How does an antibody hold a surface that is greasy in one spot and charged in the next? That was the problem posed by this site on the putative beta-lactamase-inhibitor-like PepSY-like domain-containing protein from Flavobacterium. Aromatic and aliphatic side chains lay among lysines, an arginine and a pair of aspartates, and any polar group that a binder buries needs a partner to replace its water. The structures and binding effects I describe may be plausible, but all were computed rather than measured.

Here was the target: MTTKFGLQKTLLLGVASILSFACTAQKTTITLAELPAAAQSFVKANFPNQATSYIIKDKDFTETEYELKFTGGAEVEFDEKGNWKEVDANRSTMPATVLPKAIADYNAAHYKGLLVEKIEKKHWGYKLEFTNDLELEFDNSGKFLRIDD

And here was the starting antibody Fv: VH: EVQLQESGPSLVKPSQTLSLTCSVTGDSITSGFRSWIRKFPGNKLEYMGYILGRSYTYYHPSLKSRISITRDTSKNQYYLQLNSVTTEDTATYYCARLLKNYWGQGTSVTVSS VL: DIVLTQSPATLSVTPGDSVSLSCRASQSINEVLHWYQQKSHESPRLLIKYATTLESGIPSRFSGSGSGTDFTLSINSVETEDFGMYFCQQLFLQPFTFGGGTKLEIK

Computed backbone of the complex, before any changes:
């Protein structure tokens, strides 16, 4: 009867170790051809003359994301399906084609001469940052919602 | 604690240039809409313009030919110049960062001979 | 420029009354309208952001409503500290114009 307790303790330790490993995030380097088709199309349309520096597939237990860095400094984050979530120009120029038309039109009419540093796609709409830390928010249709600084 | 304080003359003669200083503590003027607003006799508010970042400025169209807003980041100050003033420029002048609700106390300026 | 028309120009009330102040825009400004209070010898004080959002530290007796061209500031049960000037401002289109103001005064 004493041998049954030793085996049960060993099994419990093994199960706990497996669960701990399953919670670990994973990052792997991939090629452009390994991005989802939508992400490849986005790169071709908006960054046609830029070489990639690296592409990271970032998987955790809630989602998979893709991070692309161009040699010019710009960065793009994509969701699991290859739809862009964030474009950060960093030290480069934001391609005009990245901005939805309604947003580009609003900026041209109201904030001419400001340079867009970053655009994020949110579930509620879009958030823009200019190089001087001005922030604008738009809804999913590109309607201006608010300004922050 | 953020503080904005206007300084400059309280009396200016017609045709002269009005020059005001906004001194800012607790907040860097390199960020935000660094605005000038004035309140006329009769409690009318006018948004005069702003400087944003290093050199981006916007001026109310009615003032565009006579207004200049500049800054000095080493002193954390920004400035209003209003050329060719008339008695219609008599007002209380405020500096502000509107989106953060930071306002100076205001300075009264009278344009009179 | 976008013109904001505030009405009434003057509103005389007794403490405890509830009031509504109107701001009408010359064109749609979505919800991009702020409300300010200015008491005698003080700087303007932000009350409401984006038509409806109460600023931190502002009493809940203040509320805002409206969108497009018609906006309302409501004060439920006016208190003695509420007397003064009230301004609306739009931040939709530069220049960021103010309304002409409503004076809230004691009856």
């Amino acid at each position: 009867m004493t041998t049954k307790f030793g085996l049960q303790k060993t099994l419990l330790l093994g199960v706990a170790s497996i669960l701990s490993f399953a919670c670990t995030a994973q990052k792997t380097t991939i090629t452009l051809a390994e991005l989802p088709a939508a992400a490849q199309s986005f790169v071709k349309a908006n960054f046609p003359n830029q070489a990639t520096s690296y592409i990271i597939k970032d998987k955790d237990f809630t989602e998979t994301e893709y991070e692309l860095k161009f040699t010019g400094g710009a960065e793009v984050e994509f969701d699991e399906k290859g739809n862009w979530k964030e474009v950060d120009a960093n030290r480069s120029t934001m391609p005009a084609t990245v901005l939805p038309k309604a947003i580009a039109d609003y900026n041209a009419a109201h904030y001419k001469g400001l340079l867009v540093e970053k655009i994020e796609k949110k579930h509620w709409g879009y958030k823009l940052e200019f190089t001087n830390d001005l922030e604008l928010e738009f809804d999913n249709s590109g309607k201006f919602l608010r300004i922050d600084d | 604690e953020v503080q904005l304080q206007e300084s400059g003359p309280s009396l200016v003669k017609p045709s002269q240039t009005l020059s005001l200083t906004c001194s800012v503590t607790g907040d860097s003027i390199t960020s935000g809409f660094r605005s000038w607003i004035r309140k006329f006799p009769g409690n009318k508010l006018e948004y005069m313009g702003y400087i944003l970042g290093r050199s981006y400025t916007y001026y109310h169209p009615s003032l565009k030919s006579r207004i200049s807003i500049t800054r000095d980041t080493s002193k954390n100050q920004y400035y209003l110049q209003l050329n060719s003033v008339t008695t219609e420029d008599t007002a209380t002048y405020y500096c502000a960062r509107l989106l953060k609700n930071y306002w100076g106390q205001g300075t009264s300026v009278t344009v009179s001979s | 420029d976008i013109v904001l028309t505030q009405s009434p120009a003057t509103l005389s009330v007794t403490p405890g009354d509830s009031v509504s102040l109107s701001c009408r825009a010359s064109q749609s400004i979505n919800e991009v309208l702020h409300w300010y209070q200015q008491k005698s010898h003080e700087s303007p004080r932000l009350l409401i952001k984006y038509a409806t959002t109460l600023e931190s530290g502002i009493p809940s007796r203040f509320s805002g409503s409206g969108s497009g061209t018609d906006f309302t500031l409501s004060i439920n049960s006016v208190e003695t500290e509420d007397f003064g000037m009230y301004f609306c401002q739009q931040l939709f289109l530069q220049p960021f114009t103010f309304g002409g103001g409503t004076k809230l005064e004691i009856k």

I call the binder's heavy and light chains HC and LC, and number each sequentially, with no antibody numbering scheme. Every variant was made from the baseline, meaning the best design up to that point.

The first swap was L to M at position 52, in HC CDR2. With it, the binder was predicted to grip the target about the same. Leucine had rested against target N132 and L134, and the more flexible methionine did likewise. Elsewhere, some packing was gained, but HC R97 lost its hydrogen bond to the backbone of target D149, and HC R54 came near another positive charge, target R91. These changes may have cancelled, and the baseline stayed.

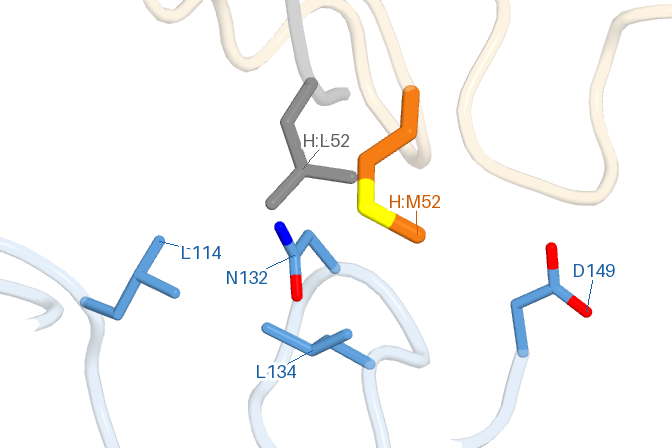
L to M at HC position 52, with the old side chain in gray, the new one in orange, and target L114, N132, L134 and D149 in blue. Dashes in these pictures mark polar contacts in a single prediction; the text follows the consensus of the predictions, so the two can differ.

Then came L to F at the same HC position. The computed verdict was essentially unchanged binding. The ring met the same partners, target N132 and L134. A hydrogen bond to target H110 appeared elsewhere, while those from HC F33 and R97 to target D149 disappeared. The position seemed tolerant of different hydrophobic shapes, and leucine remained.

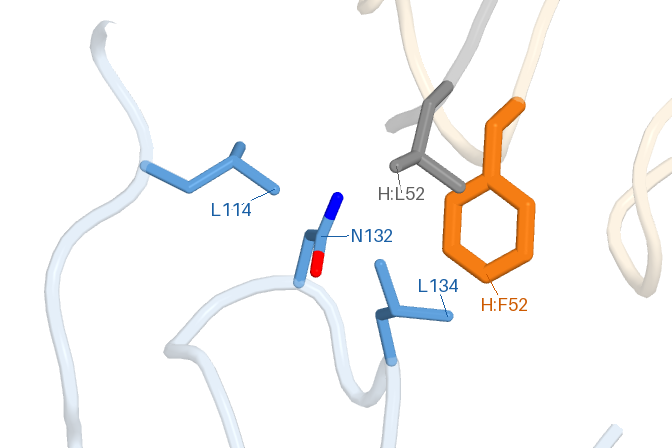
L to F at HC position 52, beside target L114, N132 and L134.

Over in LC CDR3, a variant carried Q to Y at position 94. It was modelled to be about as good a binder as the baseline. Glutamine had hydrogen-bonded to the backbone of target H110, whereas tyrosine leaned on target Y111, and HC L52 lost touch with target L134. Trading a polar contact for an aromatic one apparently came out even, so glutamine stayed.

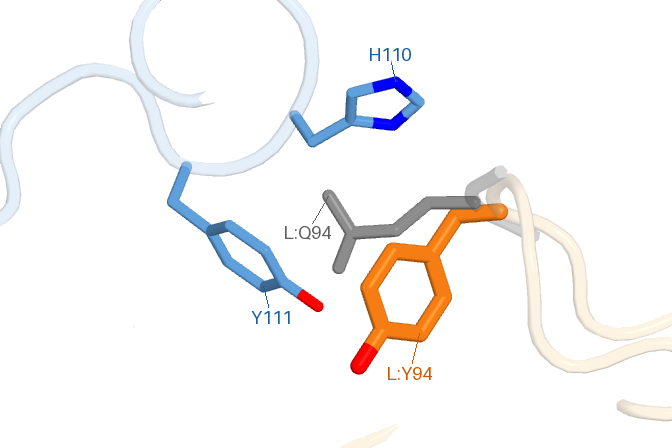
Q to Y at LC position 94, with target H110 and Y111.

Three swaps then came together: R to W at position 34 in HC CDR1, K to G at position 100 in HC CDR3, and Q to R at LC position 94. Judged against the baseline, the predicted hold was far looser. No reliable bound arrangement emerged, leaving only the old contacts to reason from. HC R34 had no steady target partner, LC Q94 had bonded to the target backbone, and HC K100 had formed a salt bridge with target D148. Glycine cannot make that bridge, but I could not blame any single swap. All were dropped.

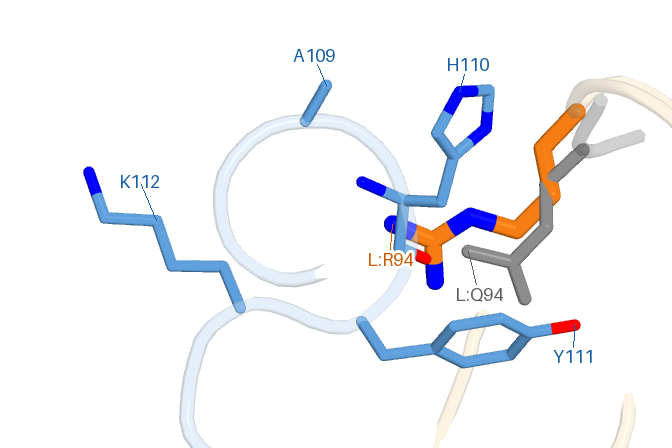
Q to R at LC position 94, laid onto the earlier design's pose near target A109, H110, Y111 and K112.

Next was V to W at position 32, in LC CDR1. The predicted interface was far worse than the baseline's. Valine had sat against target F144, and with tryptophan the antibody could not be placed with any confidence. My inference was that the bulky indole did not fit a space suited to valine, which was retained.

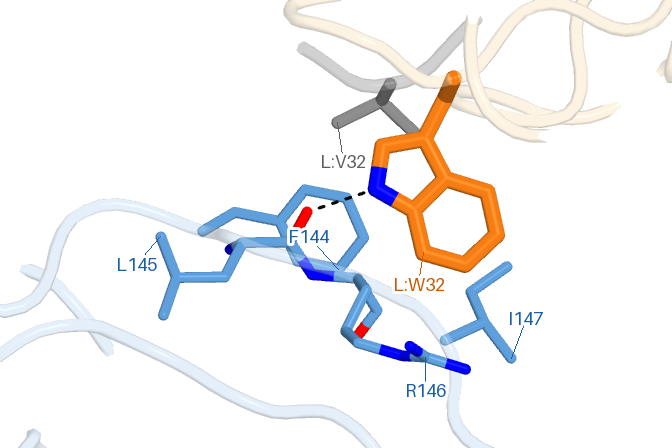
V to W at LC position 32, with target F144, L145, R146 and I147.

In the same LC loop came N to M at position 30. One would have expected this variant to bind more weakly than the baseline. Asparagine had both touched target K143 and hydrogen-bonded to the backbone of target F144. Methionine touched both residues but had no amide to make the bond. The added packing apparently did not repay that loss, and asparagine stayed.

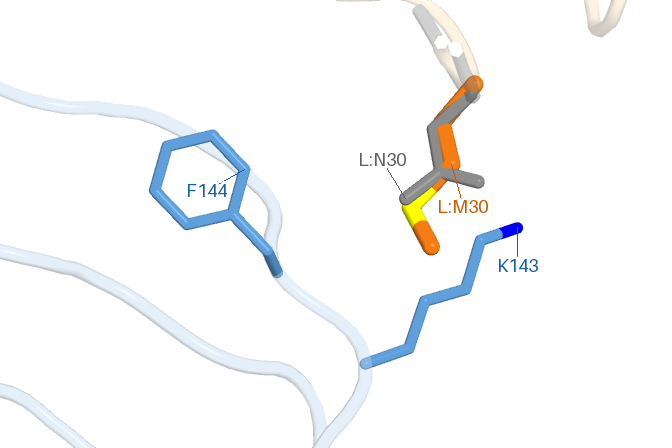
N to M at LC position 30, beside target K143 and F144.

Back in LC CDR3, the swap was F to L at position 92. With leucine, the binder was predicted to grip better, and this became the baseline. Both residues lay against target F144 and used their own backbone to hydrogen-bond with target Y106. The contacts therefore did not explain the gain, though a smaller side chain may have settled more comfortably beside those rings.

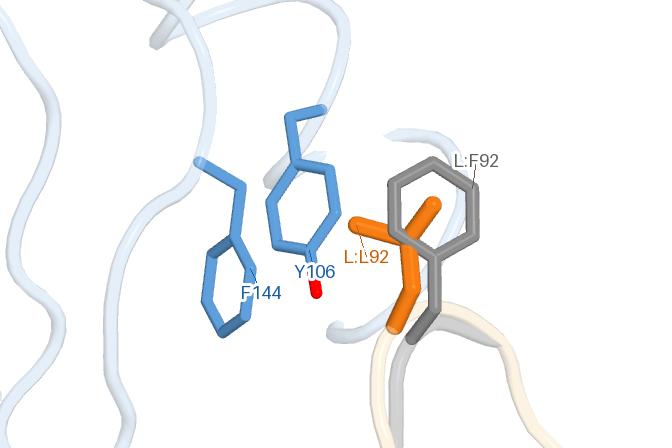
F to L at LC position 92, with target Y106 and F144.

The next variant combined three LC swaps: N to R at position 30, L to F at position 92, and Q to R at position 94. The computed verdict was reduced binding. LC R30 gave up the bond to the backbone of target F144 and brought a positive charge close to target K143. LC F92 still touched target F144 but lacked the bond to Y106, and LC V32 lost its contact with target F144. LC R94 preserved the bond to the backbone of target H110. Charge repulsion and the undoing of the leucine swap were both plausible costs, and nothing was carried forward.

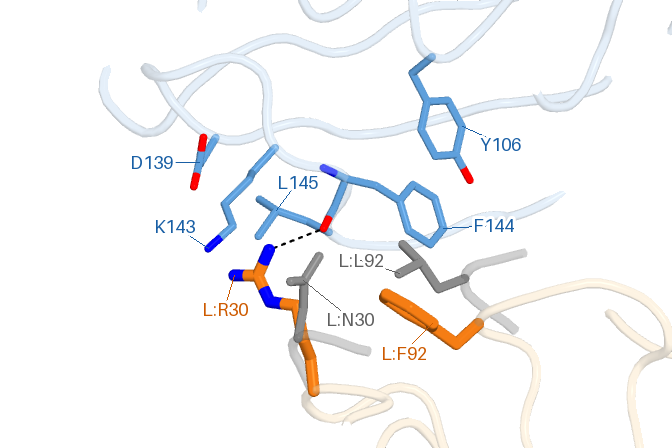
N to R at LC position 30 and L to F at LC position 92, among target Y106, D139, K143, F144 and L145.

Then came L to I at position 93, in LC CDR3. This variant was modelled as a better binder than the baseline, and replaced it. Either isomer rested on target H110, but the neighbouring LC L92 now also packed against target Y106. Isoleucine branches closer to the backbone, which may have nudged the loop into a snugger fit along the target's helix.

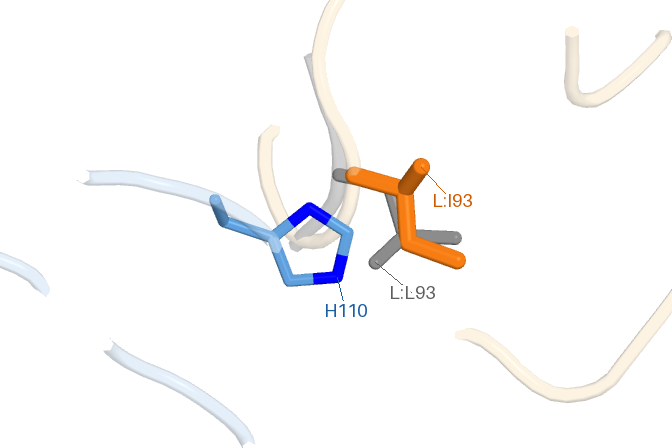
L to I at LC position 93, beside target H110.

Another variant carried N to I at LC position 30. Against the baseline, its predicted hold was much looser, and it was set aside. Isoleucine kept the contact with target K143 but could not bond to the backbone of F144, and a contact gained between HC L52 and target N132 evidently did not compensate. Methionine, arginine and isoleucine had all lacked that hydrogen bond, which made its loss the likeliest common explanation.

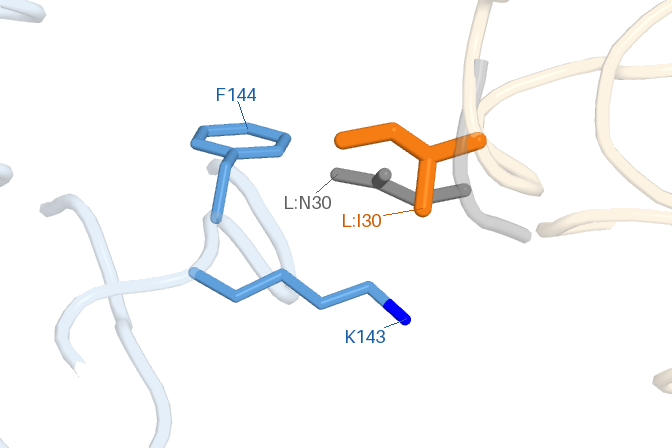
N to I at LC position 30, with target K143 and F144.

Next came R to H at position 97 in HC CDR3, Y to R at position 50 in LC CDR2, and F to I at position 96 in LC CDR3. The interface was predicted to be far worse than the baseline's, and no dependable complex emerged. HC R97 had formed a salt bridge with target D149, which a mostly neutral histidine would struggle to maintain. LC Y50 had lain against target R146 and bonded to the backbone of I147, so arginine there risked repulsion. LC F96 had only grazed target Y111. The effects could not be separated, and the baseline stood.

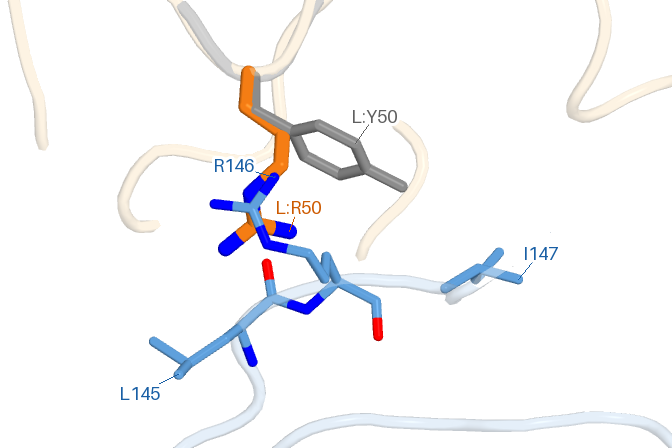
Y to R at LC position 50, laid onto the earlier design's pose beside target L145, R146 and I147.

In HC CDR1, the swap was F to I at position 33. One would have expected this variant to bind far more weakly than the baseline. The ring had spanned target Y111, L134 and I147, while isoleucine reached only L134. HC L52 gained contact with target N132, but LC L92 stopped packing against target Y106. The smaller side chain probably left part of the hydrophobic patch uncovered, and the variant was discarded.

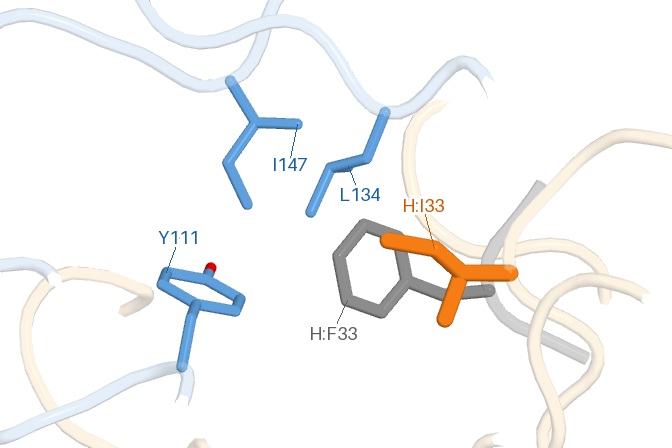
F to I at HC position 33, with target Y111, L134 and I147.

That same swap, F to I at HC position 33, then came with Q to K at position 94 and F to W at position 96, both in LC CDR3. With all three, the binder was predicted to grip better, and it became the baseline. HC I33 touched target L134, and its backbone hydrogen-bonded to target D149. LC K94 bonded to target H110 through both backbone and side chain, and lay against Y111. LC W96 reached target I147, where phenylalanine had merely brushed Y111. HC Y56 also gained packing on target K112 and G113, although HC K100 lost its contact with D149.

Notice that target Y111 and I147, both left behind by the HC swap, were now covered from the LC. That suggested compensation across the chains, though neither LC swap could be credited individually.

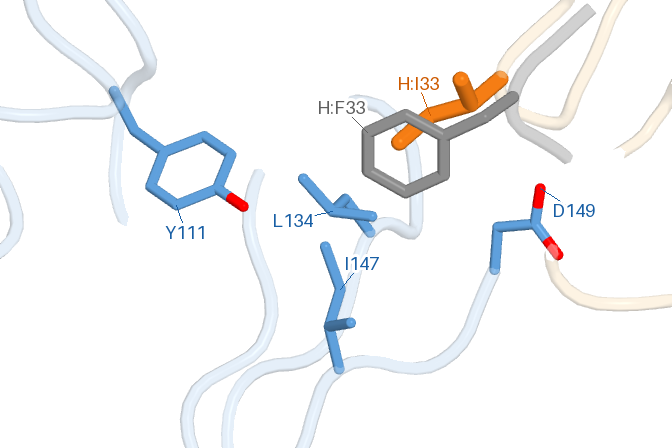
F to I at HC position 33, with target Y111, L134, I147 and D149.

From there came I to S at HC position 33. The computed verdict was greatly reduced binding. Isoleucine's packing on target L134 and its backbone bond to D149 were gone, serine scarcely reached D149, and the antibody sat differently on the target. A small polar group presumably could not supply the hydrophobic contact needed here, so isoleucine stayed.

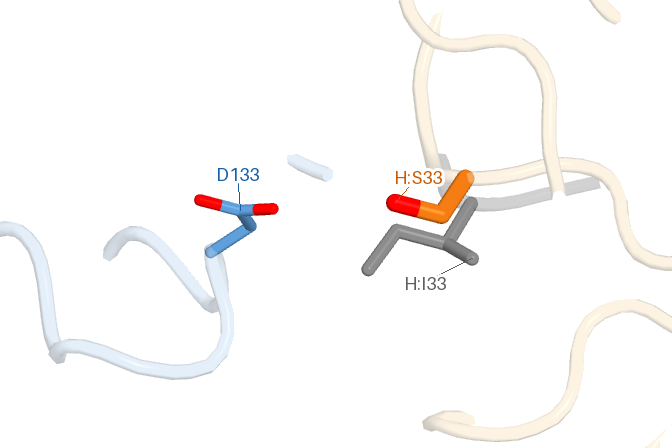
I to S at HC position 33, with the old binder laid onto the new pose near target D133.

Another variant combined R to Q at HC position 97, K to T at LC position 94, and W to F at LC position 96. It was modelled as a far worse binder than the baseline, with no trustworthy placement on the target. Glutamine lacked the charge for arginine's salt bridge to target D149, and the smaller LC residues may have uncovered target Y111 and I147 again. Any of these could have contributed, and none was kept.

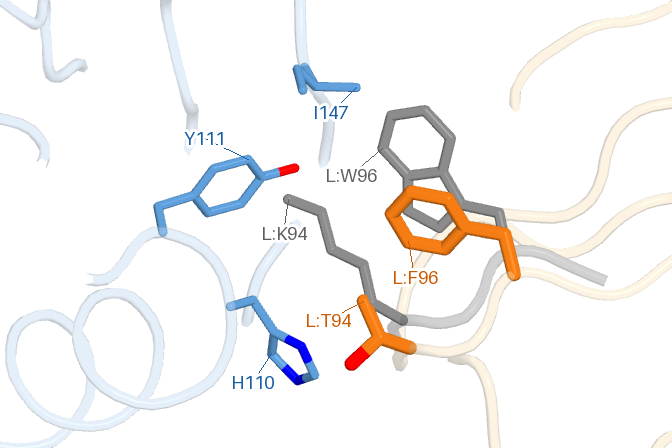
K to T at LC position 94 and W to F at LC position 96, laid onto the earlier design's pose near target H110, Y111 and I147.

The best design overall thus carried HC I33 together with LC L92, I93, K94 and W96, and was predicted to bind far better than the start, through a confidently modelled interface.

Its sequence was: VH: EVQLQESGPSLVKPSQTLSLTCSVTGDSITSGIRSWIRKFPGNKLEYMGYILGRSYTYYHPSLKSRISITRDTSKNQYYLQLNSVTTEDTATYYCARLLKNYWGQGTSVTVSS VL: DIVLTQSPATLSVTPGDSVSLSCRASQSINEVLHWYQQKSHESPRLLIKYATTLESGIPSRFSGSGSGTDFTLSINSVETEDFGMYFCQQLLIKPWTFGGGTKLEIK

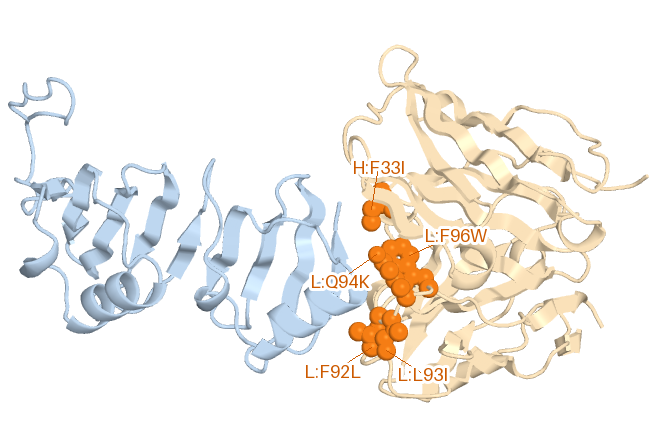
The whole final complex, with the target in pale blue, the binder in pale orange, and side chains that differ from the start as orange spheres.

So what did this target want? The predictions favored hydrophobic cover over target Y111, L134 and I147, supplied either by HC F33 or, better, by HC I33 with LC K94 and W96. They favored branched aliphatic residues at LC 92 and 93 against target Y106, F144 and H110, and a compact valine at LC 32. HC 52 accepted several hydrophobic shapes.

Around that core, the favored design satisfied the target's backbone through the amide of LC N30 and the tyrosines at LC 50 and HC 56, and met target D148 and D149 with positive charges at HC 100 and 97. Those charges were only ever removed alongside other swaps, so their importance remained an inference. The predictions argued against great bulk at LC 32, a hydrophobic or positive residue at LC 30, and a small polar one at HC 33, and against shrinking a residue over the hydrophobic patch unless its neighbours covered what it left bare.